Student: The target is 1,4-dihydroxy-2-naphthoyl-CoA hydrolase from an unclassified Limnothrix.

Target sequence: MAFTYHRTVRFGETDAAGVMYFSRLLEWAHEVYETSLMASGVNAKHFFSRSQPWVMPIVETGAKFFQPMSCGDRLEIVMRVYAIQESEFRCEYEFFFEGSQRDFHTAQAFTRHVCIDQETRKRREIPPELAVWLKLFEEPQPQI

Starting nanobody: EVQLVESGGGLVQAGGSLRLSCVASGISSSLKDAAWYRQPPGNERDWVATIYDGKIYYADSVKGRFTVSRDNAKNTLYLQMNSLEPEDTATYYCWDIDRNIWGQGTLVTVSS

Computed backbone of the complex, before any changes:
Amino acid sequence: MAFTYHRTVRFGETDAAGVMYFSRLLEWAHEVYETSLMASGVNAKHFFSRSQPWVMPIVETGAKFFQPMSCGDRLEIVMRVYAIQESEFRCEYEFFFEGSQRDFHTAQAFTRHVCIDQETRKRREIPPELAVWLKLFEEPQPQI
Amino acid sequence: EVQLVESGGGLVQAGGSLRLSCVASGISSSLKDAAWYRQPPGNERDWVATIYDGKIYYADSVKGRFTVSRDNAKNTLYLQMNSLEPEDTATYYCWDIDRNIWGQGTLVTVSS
Repeated sequence: MAFTYHRTVRFGETDAAGVMYFSRLLEWAHEVYETSLMASGVNAKHFFSRSQPWVMPIVETGAKFFQPMSCGDRLEIVMRVYAIQESEFRCEYEFFFEGSQRDFHTAQAFTRHVCIDQETRKRREIPPELAVWLKLFEEPQPQI
Repeated sequence: EVQLVESGGGLVQAGGSLRLSCVASGISSSLKDAAWYRQPPGNERDWVATIYDGKIYYADSVKGRFTVSRDNAKNTLYLQMNSLEPEDTATYYCWDIDRNIWGQGTLVTVSS
């Protein structure tokens, strides 16, 4: 099922035109990802450390922008996880003004994550540390 | 503003039990998706349990000994801790996941 997160656009996240600077969207998406990991019991300090036998690089990301977001706007961010294969998952993010209808998002983003062995750099199975996270937030992939 | 207040901590002998409470107060005080974390003295916060969309998950170290429950009438989240061990000594924190706010914690001390 989806993970829902709330945040407010900060002044320092806006550009000279007074709207969210585009790259901030991916920072917010990653904040949602990190928070969802904590909600499933993942220790972020250890999960993102070099002490693990694996790493989880983001190998692809993208965004679409539909409505400007300004300082003080309250956002609701919805993350969905799709397990692509044993070594790979995709996170999809939808951004809404808080209290708006869910069919009117302000932006969308995604990240594609691949689990690799830290030493060999070969693909490997998603680690068991993510088992609870996947049980909570994984969605079945849409049928074609 | 929403504030979380944990209570029910104290000193207990090994093998004993305690029940912790987390009460949300303020405007729209519903505590829905939440977690328990604990911080042993001199250590990082460790995950204890999460309730999210009605599903409950526990850390392996507490599974079978600790139980999360919720009283919707009182807007209160509980952590029932049984068969306590000295390793359970920590400050226990309630986390409102939806609002991303933490309580100030309640200390649990388990003596040998």

Tutor: All structures and binding effects here are model predictions, not experimental findings.

Student: Numbering each chain sequentially, what would you expect from the binder replacements Y57→V/R99→E in the first round?

Tutor: Expect stronger binding, so this becomes the best design so far. In CDR3, R99 has no lasting contact, whereas E99 forms a salt bridge with target R74. In CDR2, the smaller V57 keeps target V132 and L136 but loses K135, and binder K55 now rests against target L136. The charge pairing plausibly helps, though neither replacement is tested alone.

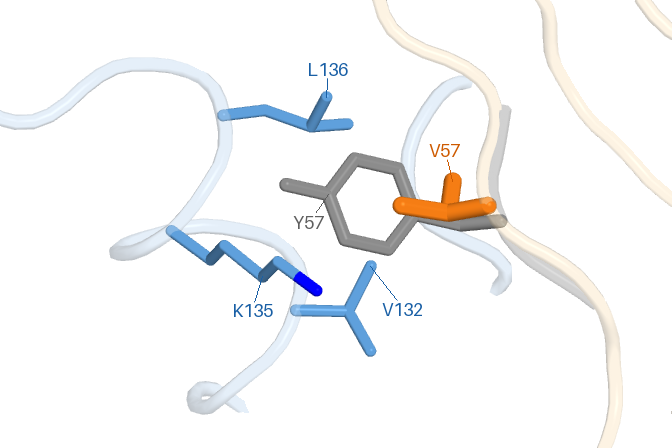
Y57→V beside target V132, K135 and L136, with the old side chain gray, the new one orange and target residues blue. In every panel, a dashed line is a polar contact in that particular model; some don't hold up in repeat predictions, and the text doesn't count them.

Student: What does W95→F do to the strength of the complex?

Tutor: It is predicted to weaken it greatly. W95 in CDR3 covers T35, M38 and A39 on a target helix, while phenylalanine reaches only M38. Binder Y52 gains a hydrogen bond to the backbone of target A2, but the broad indole apparently matters more, so tryptophan stays.

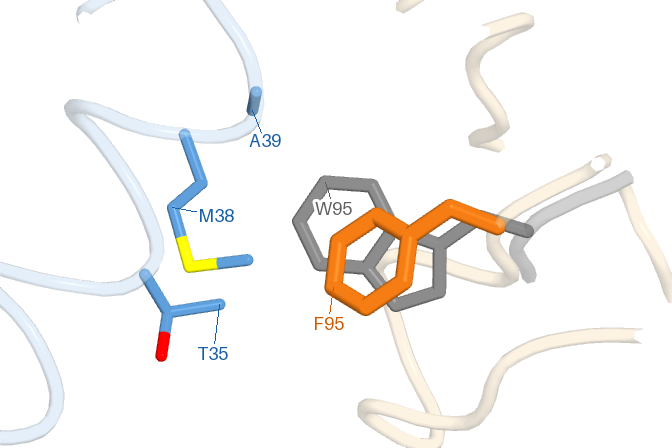
W95→F beside target T35, M38 and A39.

Student: Is Y52→E affinity-enhancing, affinity-reducing or neutral?

Tutor: Strongly affinity-reducing, by prediction. Y52 in CDR2 lies against target M1, F3 and F137 and hydrogen-bonds to the T4 backbone. With glutamate, no reliable binding arrangement emerges. A shorter, acidic side chain probably covers this hydrophobic patch poorly.

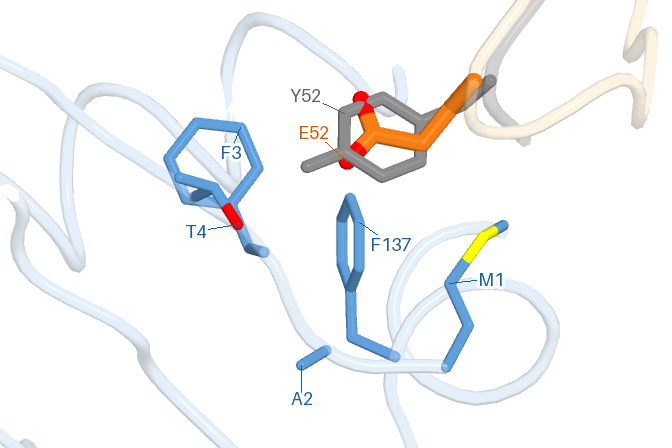
Y52→E beside target M1, F3, T4 and F137.

Student: True or false: T50→Q/Y52→G/D98→L/N100→F binds about as well as the best design so far?

Tutor: False; predicted binding is far worse, and the variant cannot be placed with confidence. Beforehand, binder T50 and D98 hydrogen-bond with target A39 and H6, and binder N100 with target Y5. Glycine removes the ring at 52 and phenylalanine lacks asparagine's polar group, but no single replacement can be blamed.

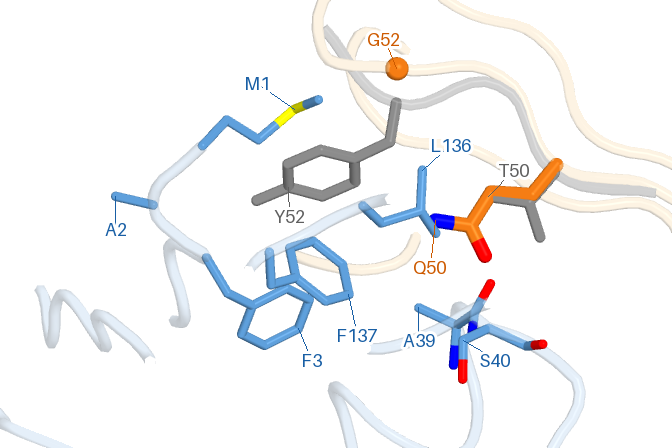
Y52→G/T50→Q laid onto the earlier pose, near target M1, F3, A39 and F137.

Student: Does T50→P/K55→R/V57→E/I97→V favour or disfavour binding?

Tutor: It heavily disfavours predicted binding, leaving no dependable pose. The old residues at 55 and 57 meet target L136, while those at 50 and 97 meet target A39. Proline lacks threonine's hydroxyl, glutamate brings charge to a nonpolar surface and valine shortens position 97; any of these might contribute.

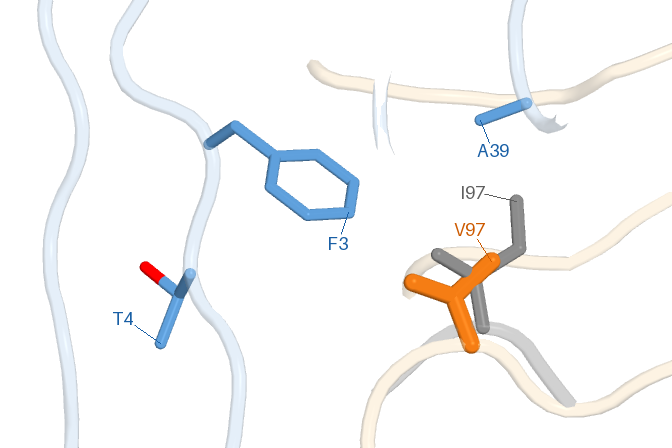
I97→V laid onto the earlier pose, near target F3, T4 and A39.

Student: What should I expect from T50→L/W95→M/I97→M/N100→Y?

Tutor: Expect much weaker binding, in a different orientation. Binder positions 50, 95 and 97 all leave target A39: the leucine meets target P128, and both methionines meet V132. Binder Y100 trades target Y5 for A39, S40, V132 and L136. These new contacts apparently cannot replace the original fit.

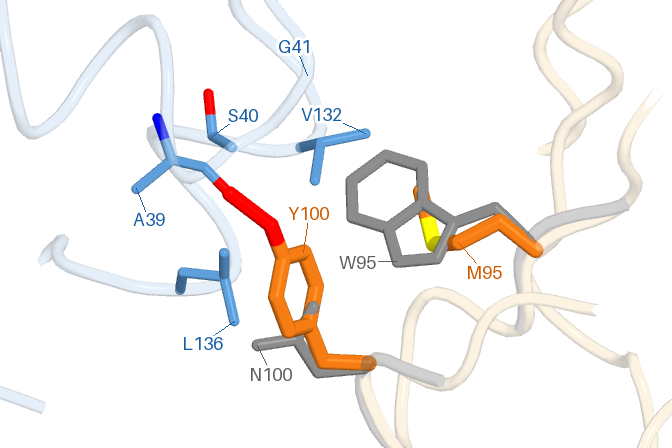
N100→Y/W95→M near target A39, S40, V132 and L136, with the old binder laid onto the new pose.

Student: How does D98→R affect the strength of the complex?

Tutor: It strengthens the modelled complex and is carried forward. This CDR3 position keeps a backbone hydrogen bond with target H6, and arginine adds packing against T4 on the same strand. Binder E99 also gains contact with target H6, including a hydrogen bond, despite approaching the like-charged target E98. The longer side chain may help the loop settle along the strand.

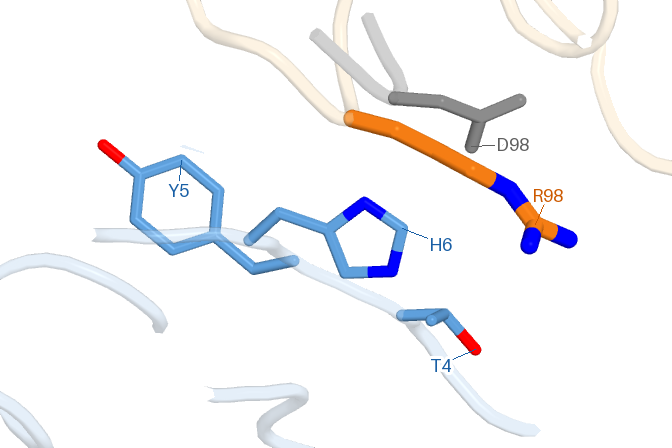
D98→R beside target T4, Y5 and H6.

Student: How would you classify T50→Q/Y52→D?

Tutor: As sharply affinity-reducing in the predictions, with no trustworthy placement. Glutamine may be too long for threonine's spot against target A39, and aspartate, like glutamate earlier, seems ill suited to target M1, F3 and F137.

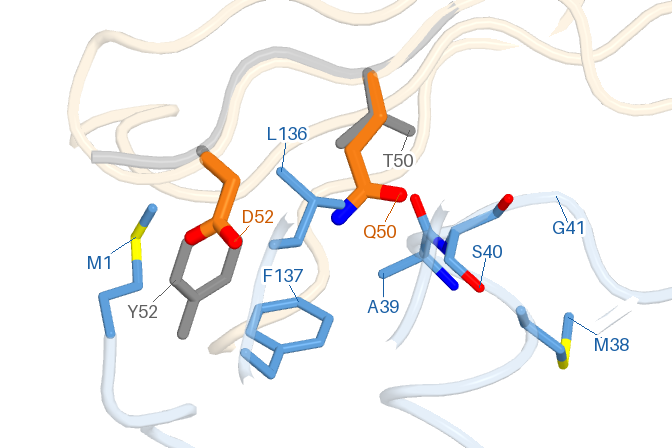
Y52→D/T50→Q laid onto the earlier pose, near target M1, A39 and F137.

Student: Suppose I claim that K55→V/V57→I/W95→T/E99→K and the best design so far bind about equally.

Tutor: False; the variant is predicted to bind far worse. Binder V55 retains target M1 and L136, and binder I57 swaps target L136 for S40. However, binder T95 loses hold of the helix, and K99 loses the salt bridge to target R74. Binder N100's hydrogen bond to target Y5 and W102's contact with target M38 also disappear. Given W95→F, losing tryptophan is a likely contributor.

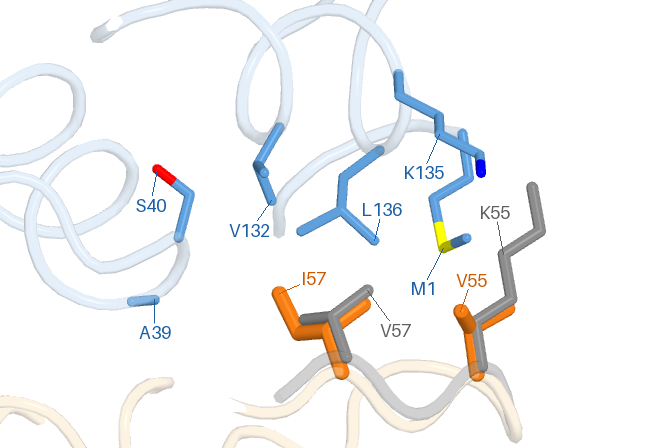
V57→I/K55→V near target M1, S40, V132 and L136.

Student: Would T50→D/Y52→Q/W95→Y/E99→D favour or disfavour binding?

Tutor: It strongly disfavours computed binding, and no convincing pose remains. It alters the residues facing target A39, F3, M38 and R74 all at once. An acid beside the A39 backbone and smaller side chains at binder 52 and 95 are plausible liabilities that this round cannot separate.

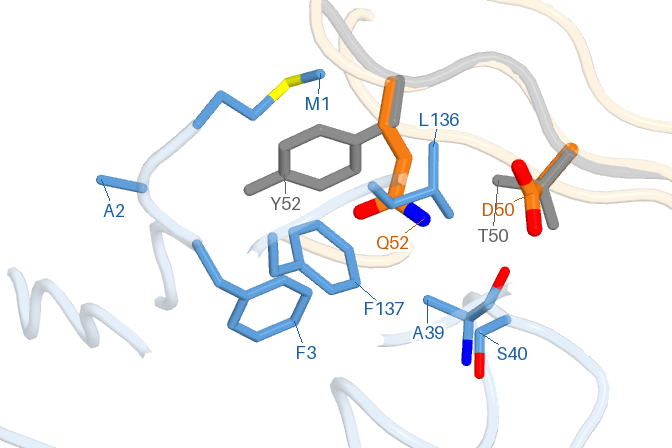
Y52→Q/T50→D laid onto the earlier pose, near target M1, F3, A39 and F137.

Student: What would you expect with S28→G?

Tutor: Expect roughly unchanged binding. Neither residue at this CDR1 position makes lasting contact with the target, which probably explains it. Serine stays.

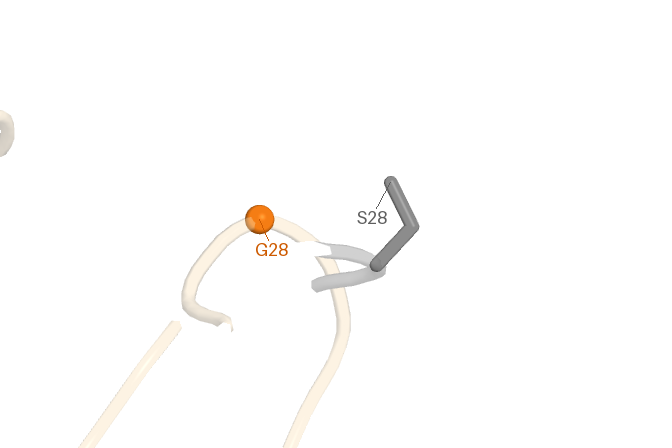
S28→G with the old binder laid onto the new pose and no target residue close enough to draw.

Student: What does D53→S/E99→Y do to the complex?

Tutor: Nothing notable to its predicted strength, so neither is kept. Binder position 53 touches target M1 either way. Tyrosine at 99 gives up the salt bridge to target R74, but still lies against H6 and replaces the like-charge encounter with target E98 by a hydrogen bond. Those effects may cancel.

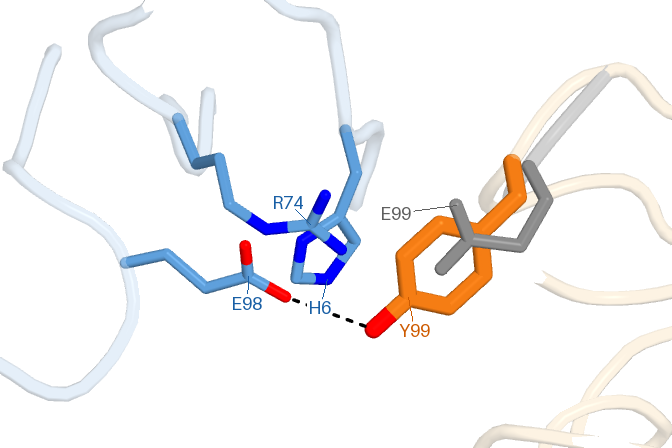
E99→Y beside target H6, R74 and E98.

Student: Is S29→A/Y52→R/D53→G/G54→S enhancing, reducing or neutral?

Tutor: It is predicted to enhance affinity, and becomes the best design so far. Binder R52 keeps tyrosine's packing against target M1, F3 and F137 and adds L136. It exchanges the hydrogen bond to target T4 for bonds to the backbones of M1, A2 and L136. Arginine's long stem and hydrogen-donating tip seem to suit this patch, though the round does not isolate it.

Binder G53 only grazes target M1, and positions 29 and 54 still make no steady contact. Elsewhere, binder Y37, T50 and V57 gain packing against target M38, L136 and K135, respectively.

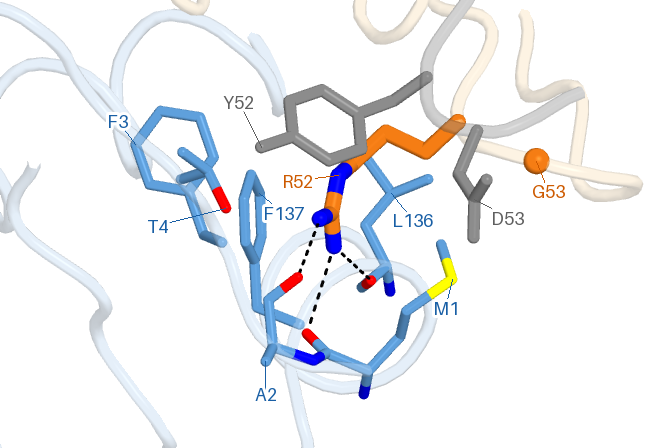
Y52→R/D53→G beside target M1, A2, F3, L136 and F137.

Student: True or false: V57→Y/I97→T/R98→I/N100→E binds about as well as that design?

Tutor: False; modelled binding is far worse, and the binder sits differently. Its CDR3 leaves target F3, T4, Y5 and H6. Binder T97 moves to target V132, I98 has no stable partner, and E100 pairs with target K135. Binder Y57 shifts to target M38 and G41. The new salt bridge apparently cannot make up for leaving the strand.

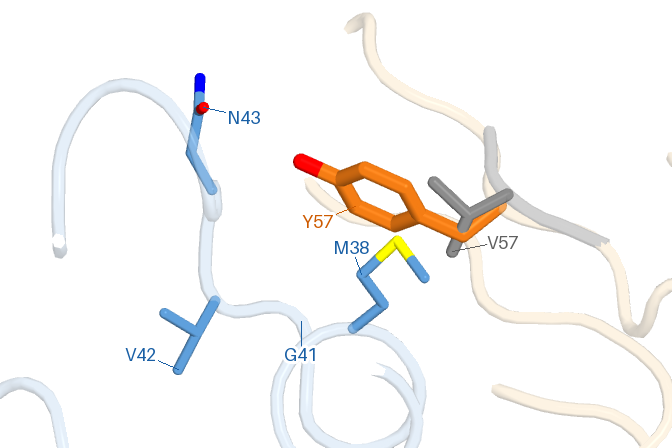
V57→Y near target M38 and G41, with the old binder laid onto the new pose.

Student: Does D33→T/T50→V favour or disfavour binding?

Tutor: It greatly disfavours predicted binding, and the pose becomes uncertain. Binder D33 only brushes target F3, whereas T50 hydrogen-bonds to the backbone of target A39. Valine has threonine's shape without its hydroxyl, which suggests that bond matters, although the replacement at 33 could also be responsible.

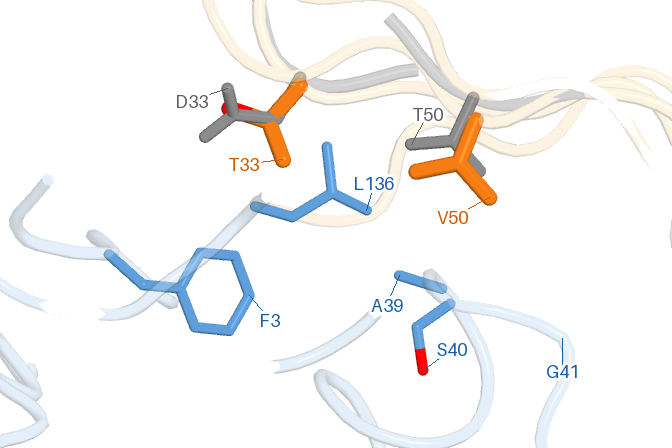
T50→V/D33→T laid onto the earlier pose, near target F3, A39 and L136.

Student: What would you expect from I97→L/R98→Q?

Tutor: Expect about the same binding, so the best design so far stands. Leucine still meets target F3 and A39, and glutamine preserves the packing against T4 and the backbone bond with H6. Position 98 may therefore need reach more than positive charge. Binder D33 gains packing against target F3, and W47 a hydrogen bond to the target A39 backbone, without evident net benefit.

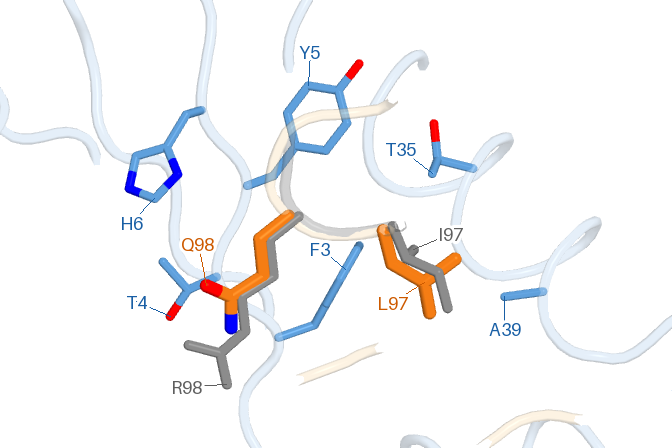
I97→L/R98→Q beside target F3, T4, H6 and A39.

Student: Which design comes out best overall?

Tutor: The one carrying S29→A/Y52→R/D53→G/G54→S/Y57→V/D98→R/R99→E, predicted to bind far better than the start, with a confidently modelled interface: EVQLVESGGGLVQAGGSLRLSCVASGISASLKDAAWYRQPPGNERDWVATIRGSKIVYADSVKGRFTVSRDNAKNTLYLQMNSLEPEDTATYYCWDIRENIWGQGTLVTVSS

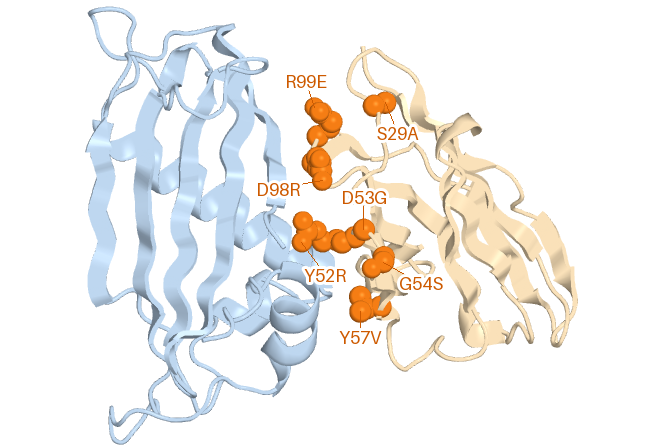
The final complex, with the target pale blue, the binder pale orange and side chains that differ from the start as orange spheres.

Student: What does this target want from a binder?

Tutor: The predictions favour tryptophan at binder 95 over target T35, M38 and A39, supported by framework Y37, W47 and W102. They also favour keeping the small, hydroxyl-bearing T50, although it never changes alone. At 52, they favour a large side chain, arginine or tyrosine, that covers target M1, F3 and F137 while donating hydrogen bonds to nearby backbone. Valine at 57 suits target V132 and L136.

Along the target strand from F3 to H6, the favoured binders have isoleucine or leucine at 97, a long polar residue at 98, and asparagine at 100. Position 99 accepts glutamate facing target R74 or tyrosine bonding to target E98.

The clearest things to avoid are an acid at 52 and a smaller side chain at 95. Replacing several of these central residues together also generally fares badly in the predictions, even when new contacts appear.